Designing a Small Protein to Bind a MarR Family Protein from Planctomycetes bacterium Poly30

The site considered here poses a mixed chemical problem. Its greasy parts include M108, L112, V92, A138 and A139, with prolines at P93, P99, P109 and P135. Among them stand positive charges (R90, K119, K121, R123) and negative ones (E103, E140, E142). A binder must cover the greasy parts while giving the charged and polar groups suitable partners. The target belongs to the MarR family, best known as bacterial transcription regulators. The binder is a 68-residue helical minibinder. No binding was measured: the structures and the effects described are all the output of computer prediction.

Target sequence: MALKPQDLVVCLQLALPDYPEEWTYPELAGRLKLSISESNAATHRASAARLLTSGSGRSEKPRPVRASLLRFLEGGVPFAFYAHPGEMVRGVPTAHWAPPLSEQLVAMPQSLLVWPSAKGKARGQSLRPLYKTVPEAAAESESLYAALALVDALRVGRQRERKLAMSELSKLLESK

Starting binder sequence: MKKKKKKAKEELKRVLPDNMPYLNYILGAKGALKRYKDMSPEDRELFKEIYGYSDEEIEAILRYIEAQ

Structure prediction before any mutation:
Amino acid sequence: MALKPQDLVVCLQLALPDYPEEWTYPELAGRLKLSISESNAATHRASAARLLTSGSGRSEKPRPVRASLLRFLEGGVPFAFYAHPGEMVRGVPTAHWAPPLSEQLVAMPQSLLVWPSAKGKARGQSLRPLYKTVPEAAAESESLYAALALVDALRVGRQRERKLAMSELSKLLESK
Amino acid sequence: MKKKKKKAKEELKRVLPDNMPYLNYILGAKGALKRYKDMSPEDRELFKEIYGYSDEEIEAILRYIEAQ
């Protein structure tokens, strides 16, 4: 059983402080734009990978193991889920061209990095999303969008972008 | 909701109705938009070309961001 990109996204969503501690698989699936069965499978893979606790019984859901998640983001994601920029398309900004890192931009870029999307207007090199419906999930949650963009900065970024992304992810996933 | 915030949201909805369910996508340009008024004319034209917004759309987005 191998960890898949959507499994990481389940962990991120559950670790964000603005997501309810009490949740159901249909609610999680709706938030992430995944099927209910895939959301359930993703949760089990993430637990097997020790990024979530192992839930038992009907009243106990798995919970994120924050230290393990941060270690995987820093040391694992750049290798396991690396990405390379593709062709010029229209879409939704990601990586260091999305908040929060994009708020630190000094000069105007010649192009961005984007998830391809009919709803996006920005022009940039395509970056394959972690899974097909990431842009739709990001559209409905500012905190999830930030987390997904920061992960993309880990996937495509050089050492500086990755360091900045880890600093922001550490802040975003803390409950203070 | 403050009167300024509500008015700015209503104008944004009028100018960009197809993007209202995807407001976070508009905010994806937020960093560059904070500096838009200080950009050279050449940089403003590049911004519009890259982000895909018209002058009217940018004005509405800036009013929305400032009202937050």
């Amino acid at each position: 059983m191998a960890l898949k990109p959507q499994d990481l996204v389940v962990c991120l969503q559950l670790a964000l402080p603005d997501y309810p501690e009490e949740w159901t698989y249909p609610e999680l699936a709706g938030r992430l734009k995944l099927s209910i069965s895939e959301s359930n499978a993703a949760t089990h893979r993430a637990s097997a990978a020790r990024l979530l606790t192992s839930g038992s019984g009907r009243s106990e859901k798995p919970r994120p193991v924050r230290a393990s998640l941060l270690r995987f983001l820093e040391g694992g994601v750049p290798f396991a889920f690396y990405a390379h920029p593709g062709e010029m398309v229209r879409g939704v900004p990601t990586a260091h061209w999305a908040p929060p890192l994009s708020e630190q931009l000094v000069a105007m870029p010649q192009s961005l990095l984007v998830w391809p999307s009919a709803k996006g207007k920005a022009r940039g090199q395509s970056l394959r999303p972690l899974y097909k419906t990431v842009p739709e999930a990001a559209a409905e949650s500012e905190s999830l969008y930030a987390a997904l963009a920061l992960v993309d900065a880990l996937r495509v970024g050089r050492q500086r972008e990755r360091k900045l992304a880890m600093s922001e992810l550490s802040k975003l996933l803390e409950s203070k | 909701m403050k009167k300024k915030k509500k008015k700015a949201k209503e104008e944004l909805k009028r100018v960009l109705p197809d993007n209202m369910p995807y407001l976070n996508y508009i905010l994806g340009a937020k960093g560059a938009l904070k500096r838009y008024k200080d950009m050279s004319p050449e940089d403003r034209e590049l911004f519009k070309e890259i982000y895909g917004y018209s002058d009217e759309e940018i004005e509405a987005i800036l009013r929305y961001i400032e009202a937050q």

In the starting model, binder helix 2 carried Y25, which lay against V92, K119, P135 and A139 of the target, and N24, whose side chain hydrogen-bonded to the backbone of A138 and A139. Helix 3 supplied L46, F47, I50 and Y51, all touching M108. This design was the first current lead, the one each new variant was built from and compared with.

The first variant combined M39L and I50Y. M39, in a loop, made slight contact with M108. I50, in helix 3, touched M108, Q110 and L112, and its backbone hydrogen-bonded to R90 and R123. Here's the takeaway for M39L with I50Y: predicted binding held steady, and the current lead stayed. L39 had no lasting target contact. Y50 kept the backbone bond to R123 and touched P109, Q110 and R123, but gave up M108 and L112. The broad tyrosine ring probably offset some of that loss by covering P109.

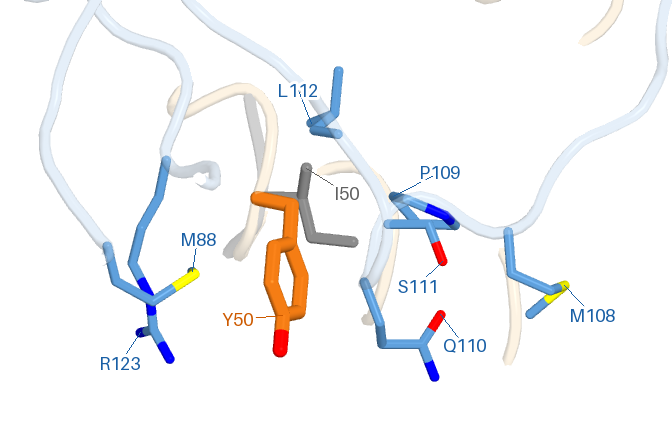
Close-up of I50Y, with the old side chain in gray, the new one in orange and target residues, including M108, P109, L112 and R123, in blue. Dashes in these pictures mark polar contacts in a single prediction; the text follows the consensus of the predictions, so the two can differ.

The next variant paired Y22M with I50L. Y22, in the loop before helix 2, lay against K119 and A139; I50 had the contacts just described. The variant was predicted to keep the affinity of the current lead, which was retained. M22 still touched K119 and A139, while L50 touched P109 and L112 and kept the backbone bond to R123. K30 lost its salt bridge with E103. Both new side chains are greasy and of useful length, which may be why the swaps were tolerated.

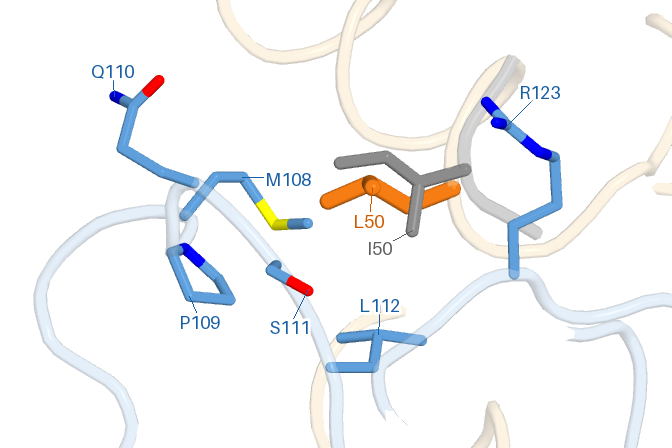
Close-up of I50L near M108, P109, L112 and R123 of the target.

K34R and R35G, neighbors in helix 2, came next. K34 formed a salt bridge with E103, and R35 touched L105 and V106 lightly. The double change seemed to hurt, with a large predicted loss, so the current lead was kept. The model gave no dependable placement, so there are no new contacts to read. Arginine preserves the charge of K34, whereas glycine removes a side chain and tends to loosen a helix; R35G is therefore the likelier culprit, though the pair was never separated.

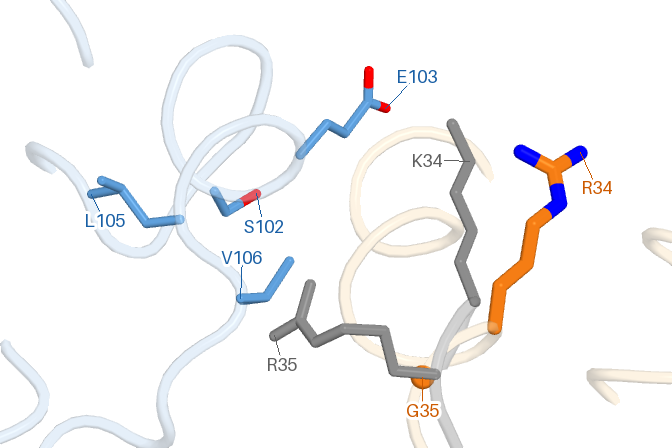
Close-up of K34R and R35G near E103, L105 and V106 of the target.

Another variant joined Y22M to I50Y, replacing the tyrosine that touched K119 and A139 and the isoleucine that touched M108, Q110 and L112. Here's the takeaway for this pair: predicted binding deteriorated, and the current lead remained in place. The interface was not modelled reliably enough to interpret. Each mutation had been tolerated with a different partner, so the trouble may lie in the combination, but the contacts cannot show why.

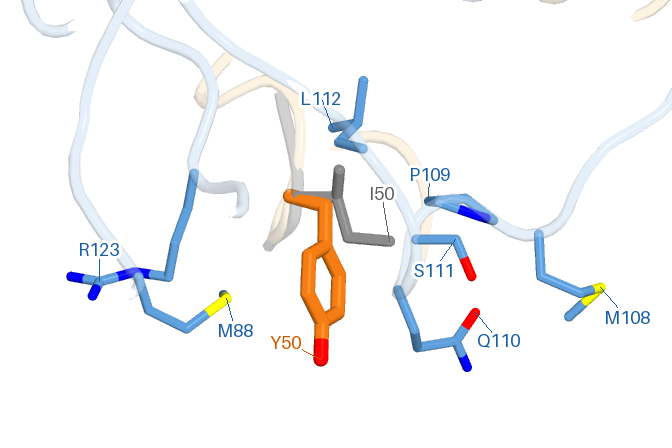
Close-up of I50Y near M108, P109, L112 and R123 of the target.

G28V was tested alone. G28, in helix 2, sat close to P93, W97, A98, P99, S102 and Y145 but, lacking a side chain, made only faint contact. The variant was predicted to gain a great deal of affinity, and it became the current lead. V28 lay against P93, A98, P99 and Y145. Nearby, Y25 gained A138, Y145 and a side-chain hydrogen bond to the backbone of A139, although K30 lost its salt bridge with E103. The likely reason is that valine put a compact, greasy group where glycine had left the target's prolines and Y145 poorly covered.

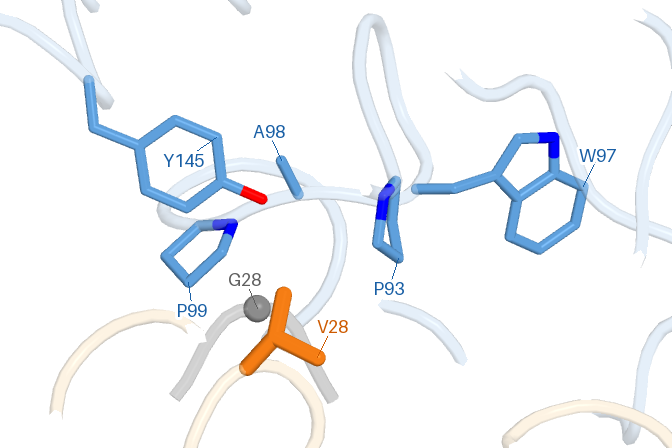
Close-up of G28V near P93, A98, P99 and Y145 of the target.

L27F altered the residue next door. L27 had no lasting contact with the target. The L27F change seemed to hurt, and the predicted loss was large; the current lead was unchanged. F27 did reach E142 and Y145, but Y22 lost K119 and A139, and N24 lost its hydrogen bond to the backbone of A138. The larger ring probably disturbed its neighbors more than its own contacts could repay.

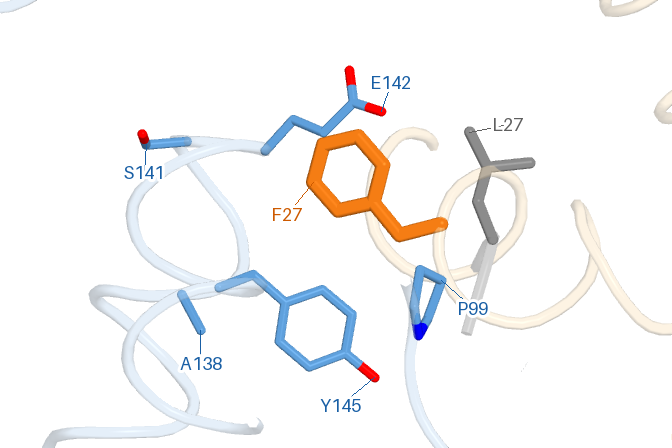
Close-up of L27F near E142 and Y145 of the target, with the old binder laid onto the new pose.

V28M and I50V were then made together. V28 touched P93, A98, P99 and Y145; in this lead I50 touched P109, Q110 and L112 and kept its backbone bond to R123. Here's the takeaway for V28M with I50V: predicted binding deteriorated sharply, and the current lead held its place. M28 touched P99, E142 and Y145 but no longer P93 or A98. V50 retained only L112 and the backbone bond. Valine's smaller size probably cost some coverage at position 50, but the two mutations' shares of the loss are unknown.

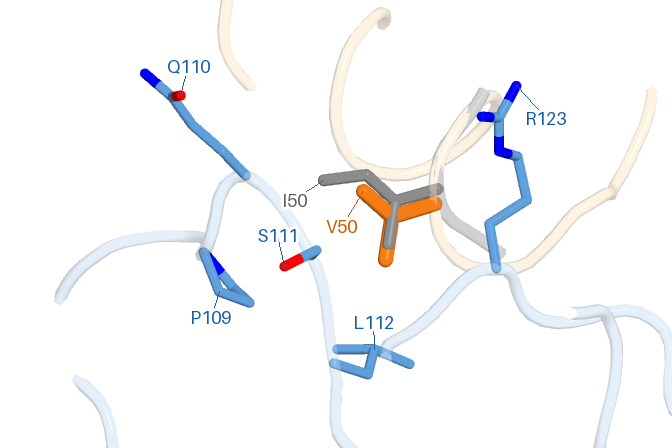
Close-up of I50V near P109, Q110, L112 and R123 of the target.

M39F and L46I both fell near M108. M39 lay against that residue, and L46, in helix 3, touched M108, P109 and Q110 only lightly. The variant was predicted to lose affinity, and the current lead carried on. F39 and I46 both touched M108, while E49 lost its salt bridge with R123. With M108 still covered, the contacts offer no clear explanation.

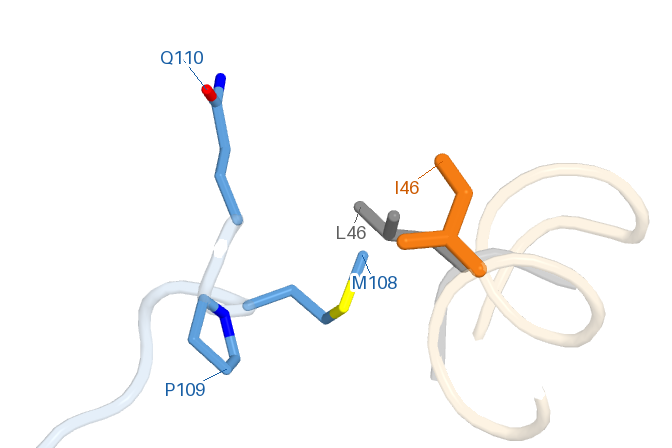
Close-up of L46I near M108, P109 and Q110 of the target.

D43L and G52K followed. D43, in helix 3, made slight contact with M108; G52, in the following loop, hydrogen-bonded to K121 through its backbone. The combined change seemed to hurt, with a large predicted loss, and the current lead was not replaced. No trustworthy arrangement emerged. A likely contributor is charge, since K52 would place a second positive group near K121, but D43L cannot be cleared.

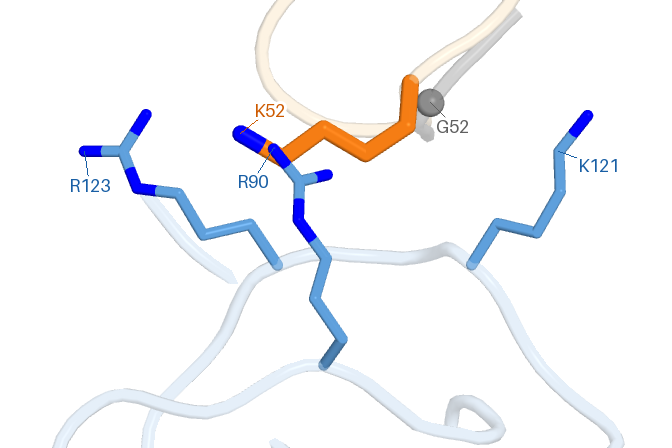
Close-up of G52K near R90, K121 and R123 of the target, with the variant laid onto the earlier design's pose.

L16F and L46K were also combined. L16, in a loop, made faint contact with K121, and L46 lightly touched M108, P109 and Q110. Here's the takeaway for L16F with L46K: predicted binding improved, and this variant became the current lead. F16 had no lasting target contact, K46 lay against M108, and E49 lost its salt bridge with R123. These contacts do not explain the gain, and neither mutation can be credited alone.

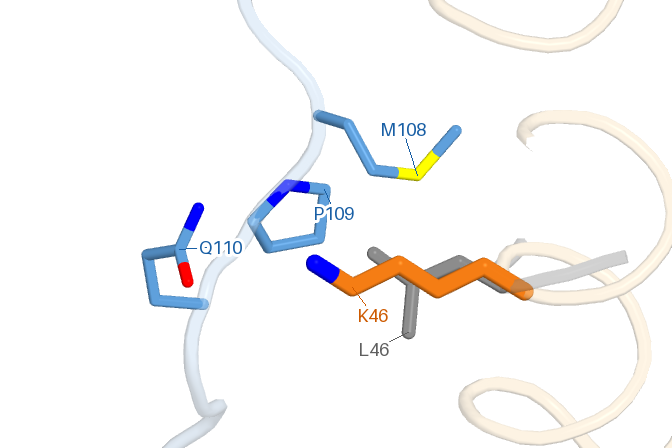
Close-up of L46K near M108, P109 and Q110 of the target.

R35P and E57D tested two polar links. R35 hydrogen-bonded through its side chain to the backbone of L105, and E57, in helix 4, formed a salt bridge with K121. The variant was predicted to lose much of its affinity, so the current lead stood. Its pose was too uncertain to yield contacts. Proline cannot replace arginine's hydrogen bond and often disrupts helices, making R35P a probable contributor, though E57D was not tested separately.

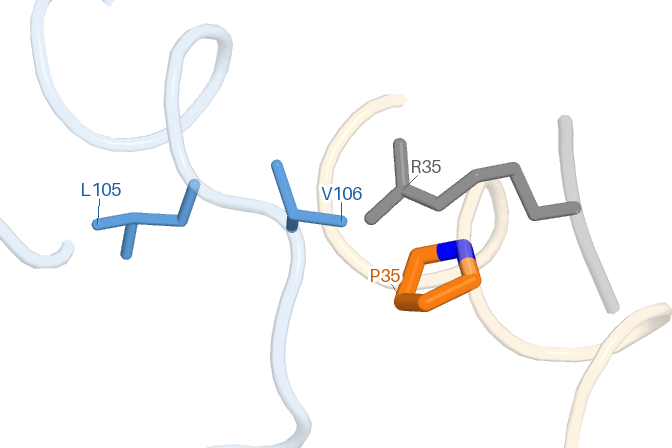
Close-up of R35P near L105 and V106 of the target, with the variant laid onto the earlier design's pose.

P21R and Y22I changed adjacent loop residues. P21 grazed A139, while Y22 hydrogen-bonded to K119 and touched both K119 and A139. The pair seemed to hurt, again with a large predicted loss, and the current lead was kept. The binder shifted: R21 had no lasting contact, I22 only grazed A139, N24 lost its bond to A138, and Y25 lost V92 and K119. Isoleucine has no side-chain group for hydrogen bonding, which probably weakened the hold on K119.

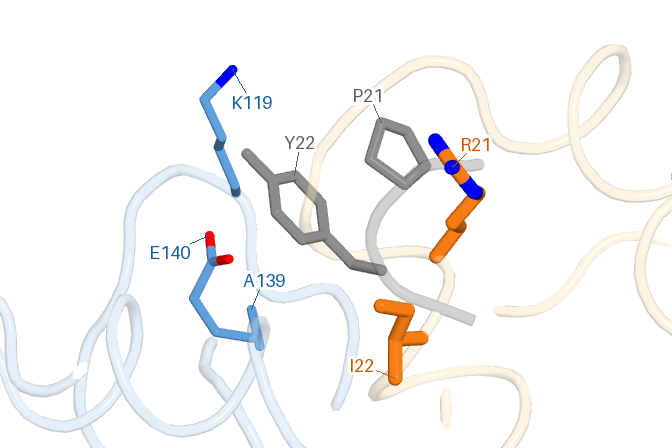
Close-up of P21R and Y22I near K119, A139 and E140 of the target.

L27F was made again, now in the newer lead, where L27 still had no lasting target contact. Here's the takeaway for L27F in this setting: predicted binding deteriorated greatly, and the current lead stayed. F27 only grazed P99. The contacts say little about the cause, though the larger ring may have fitted poorly within the binder.

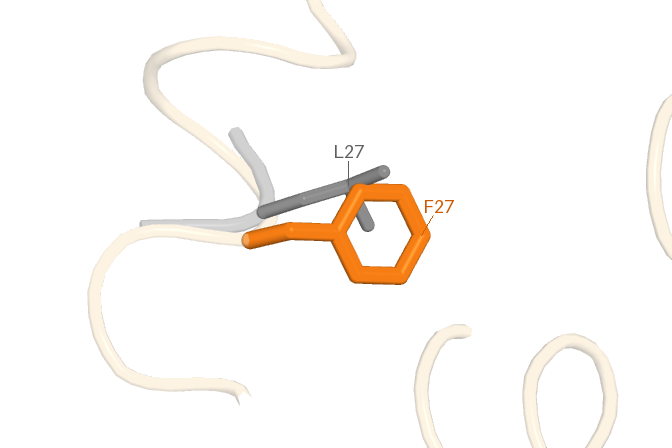
Close-up of L27F, with no target residue near enough to be drawn.

Y25M was a single mutation in helix 2. Y25 touched V92, K119, A138, A139 and Y145, and its side chain hydrogen-bonded to the backbone of P135 and A139. The variant was predicted to lose a large share of its affinity, and the current lead remained. M25 still touched V92, P135, A138 and A139, but lost K119, Y145 and both hydrogen bonds. Methionine is greasy yet cannot replace tyrosine's hydroxyl group, a likely reason for the loss.

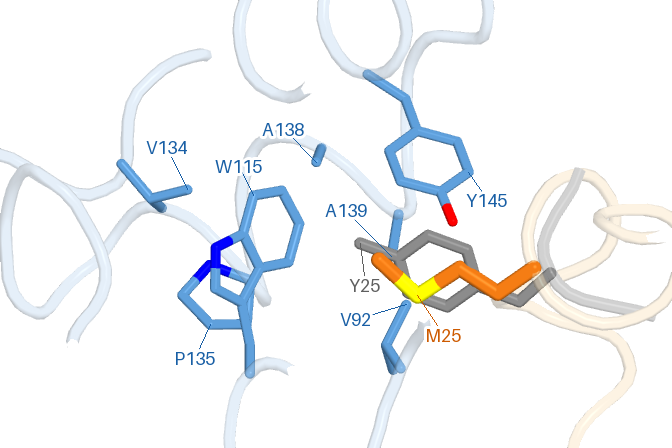
Close-up of Y25M near V92, P135, A138, A139 and Y145 of the target.

L23H changed another helix 2 residue with no lasting target contact. The L23H change seemed to hurt, with a large predicted loss, and the current lead went on unaltered. H23 also made no lasting contact, while Y25 lost K119 and M39 lost M108. The polar histidine may have upset a greasy region inside the binder.

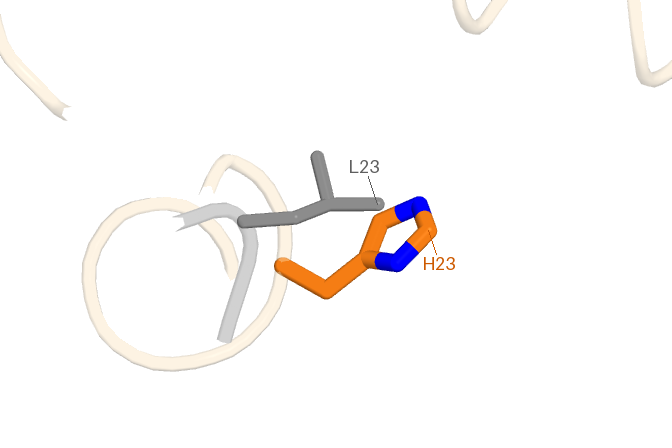
Close-up of L23H, with no target residue near enough to be drawn.

L27F returned together with I50A. L27 had no lasting target contact; I50 touched L112 and held its backbone bond to R123. Here's the takeaway for L27F with I50A: predicted binding deteriorated greatly, so the current lead was retained. F27 made no lasting contact, and A50 kept both of I50's interactions. Since L27F had hurt alone, it probably contributed here; the effect of I50A remains unresolved.

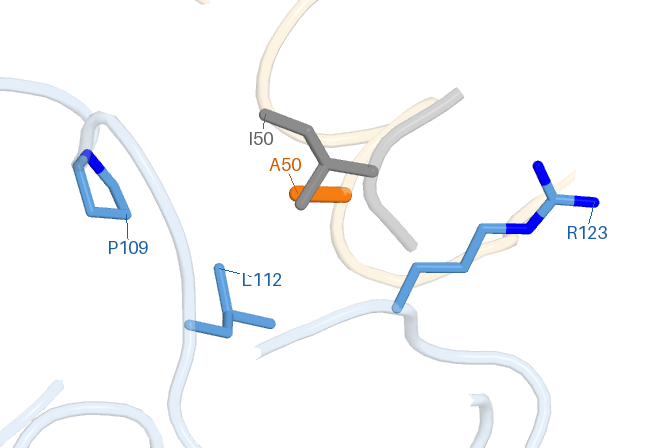
Close-up of I50A near P109, L112 and R123 of the target.

Y22K was paired with N24P. Y22 hydrogen-bonded to K119 and touched K119 and A139; N24 bonded through its side chain to the backbone of A138 and touched A139 and Y145. The variant was predicted to lose affinity heavily, and the current lead was not displaced. The binder shifted, K22 had no lasting contact, and P24 touched V92, A139 and Y145 without the bond to A138. Y25 lost V92, K119 and its bond to P135. Repulsion between K22 and the like-charged K119 may have contributed.

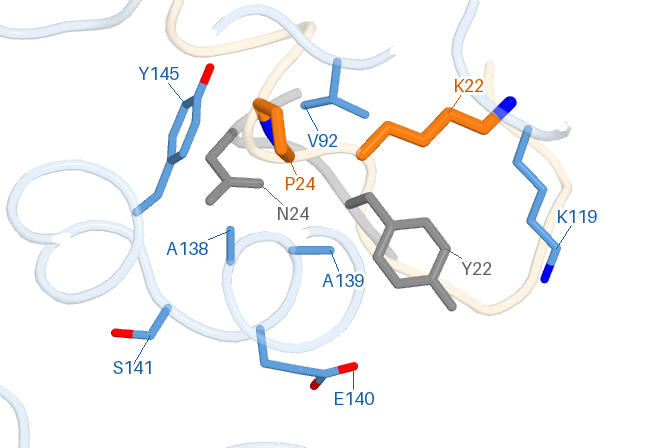
Close-up of Y22K and N24P near K119, A138, A139 and Y145 of the target.

The best design overall was therefore the starting binder with G28V, L16F and L46K, predicted to bind far better than the start.

Final binder sequence: MKKKKKKAKEELKRVFPDNMPYLNYILVAKGALKRYKDMSPEDREKFKEIYGYSDEEIEAILRYIEAQ

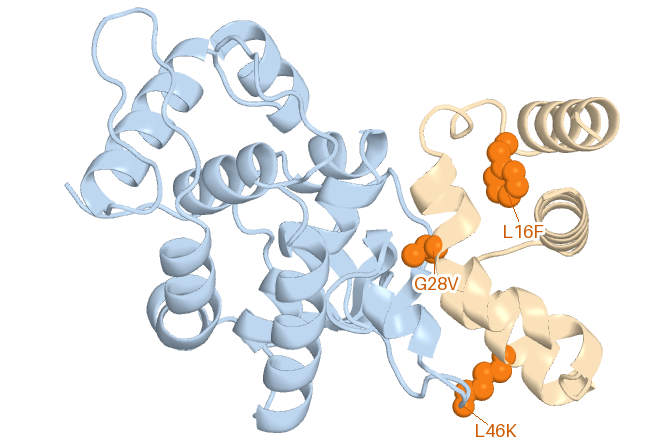
The whole final complex, with the target in pale blue, the binder in pale orange and the side chains that differ from the start as orange spheres.

The predictions favor a binder whose helix 2 does most of the precise work. Position 25 wants tyrosine, which covers greasy surface and hydrogen-bonds to the target's backbone; methionine alone was much poorer. Position 28 favors compact, greasy valine over glycine, against P93 and Y145. At position 22, tyrosine suits K119 and A139. Methionine was tolerated in one pair but not another, and isoleucine and lysine appeared only in losing pairs. N24 supplies a useful polar link to A138, though its replacement was tested only alongside Y22K.

On helix 3, a medium-sized greasy residue at position 50 suits L112. Leucine held steady in a pair, tyrosine gave mixed results, and valine and alanine were never tested alone. K46 is worth keeping with F16, since the two were favored together. R35, G52 and E57 make polar links to L105 and K121 that seem worth preserving, although the evidence comes from paired changes. The clearest warnings are against a larger ring at position 27 and a polar histidine at position 23, where leucine served better without touching the target. Added positive charge near K119 or K121 also looks risky, but that lesson is less certain.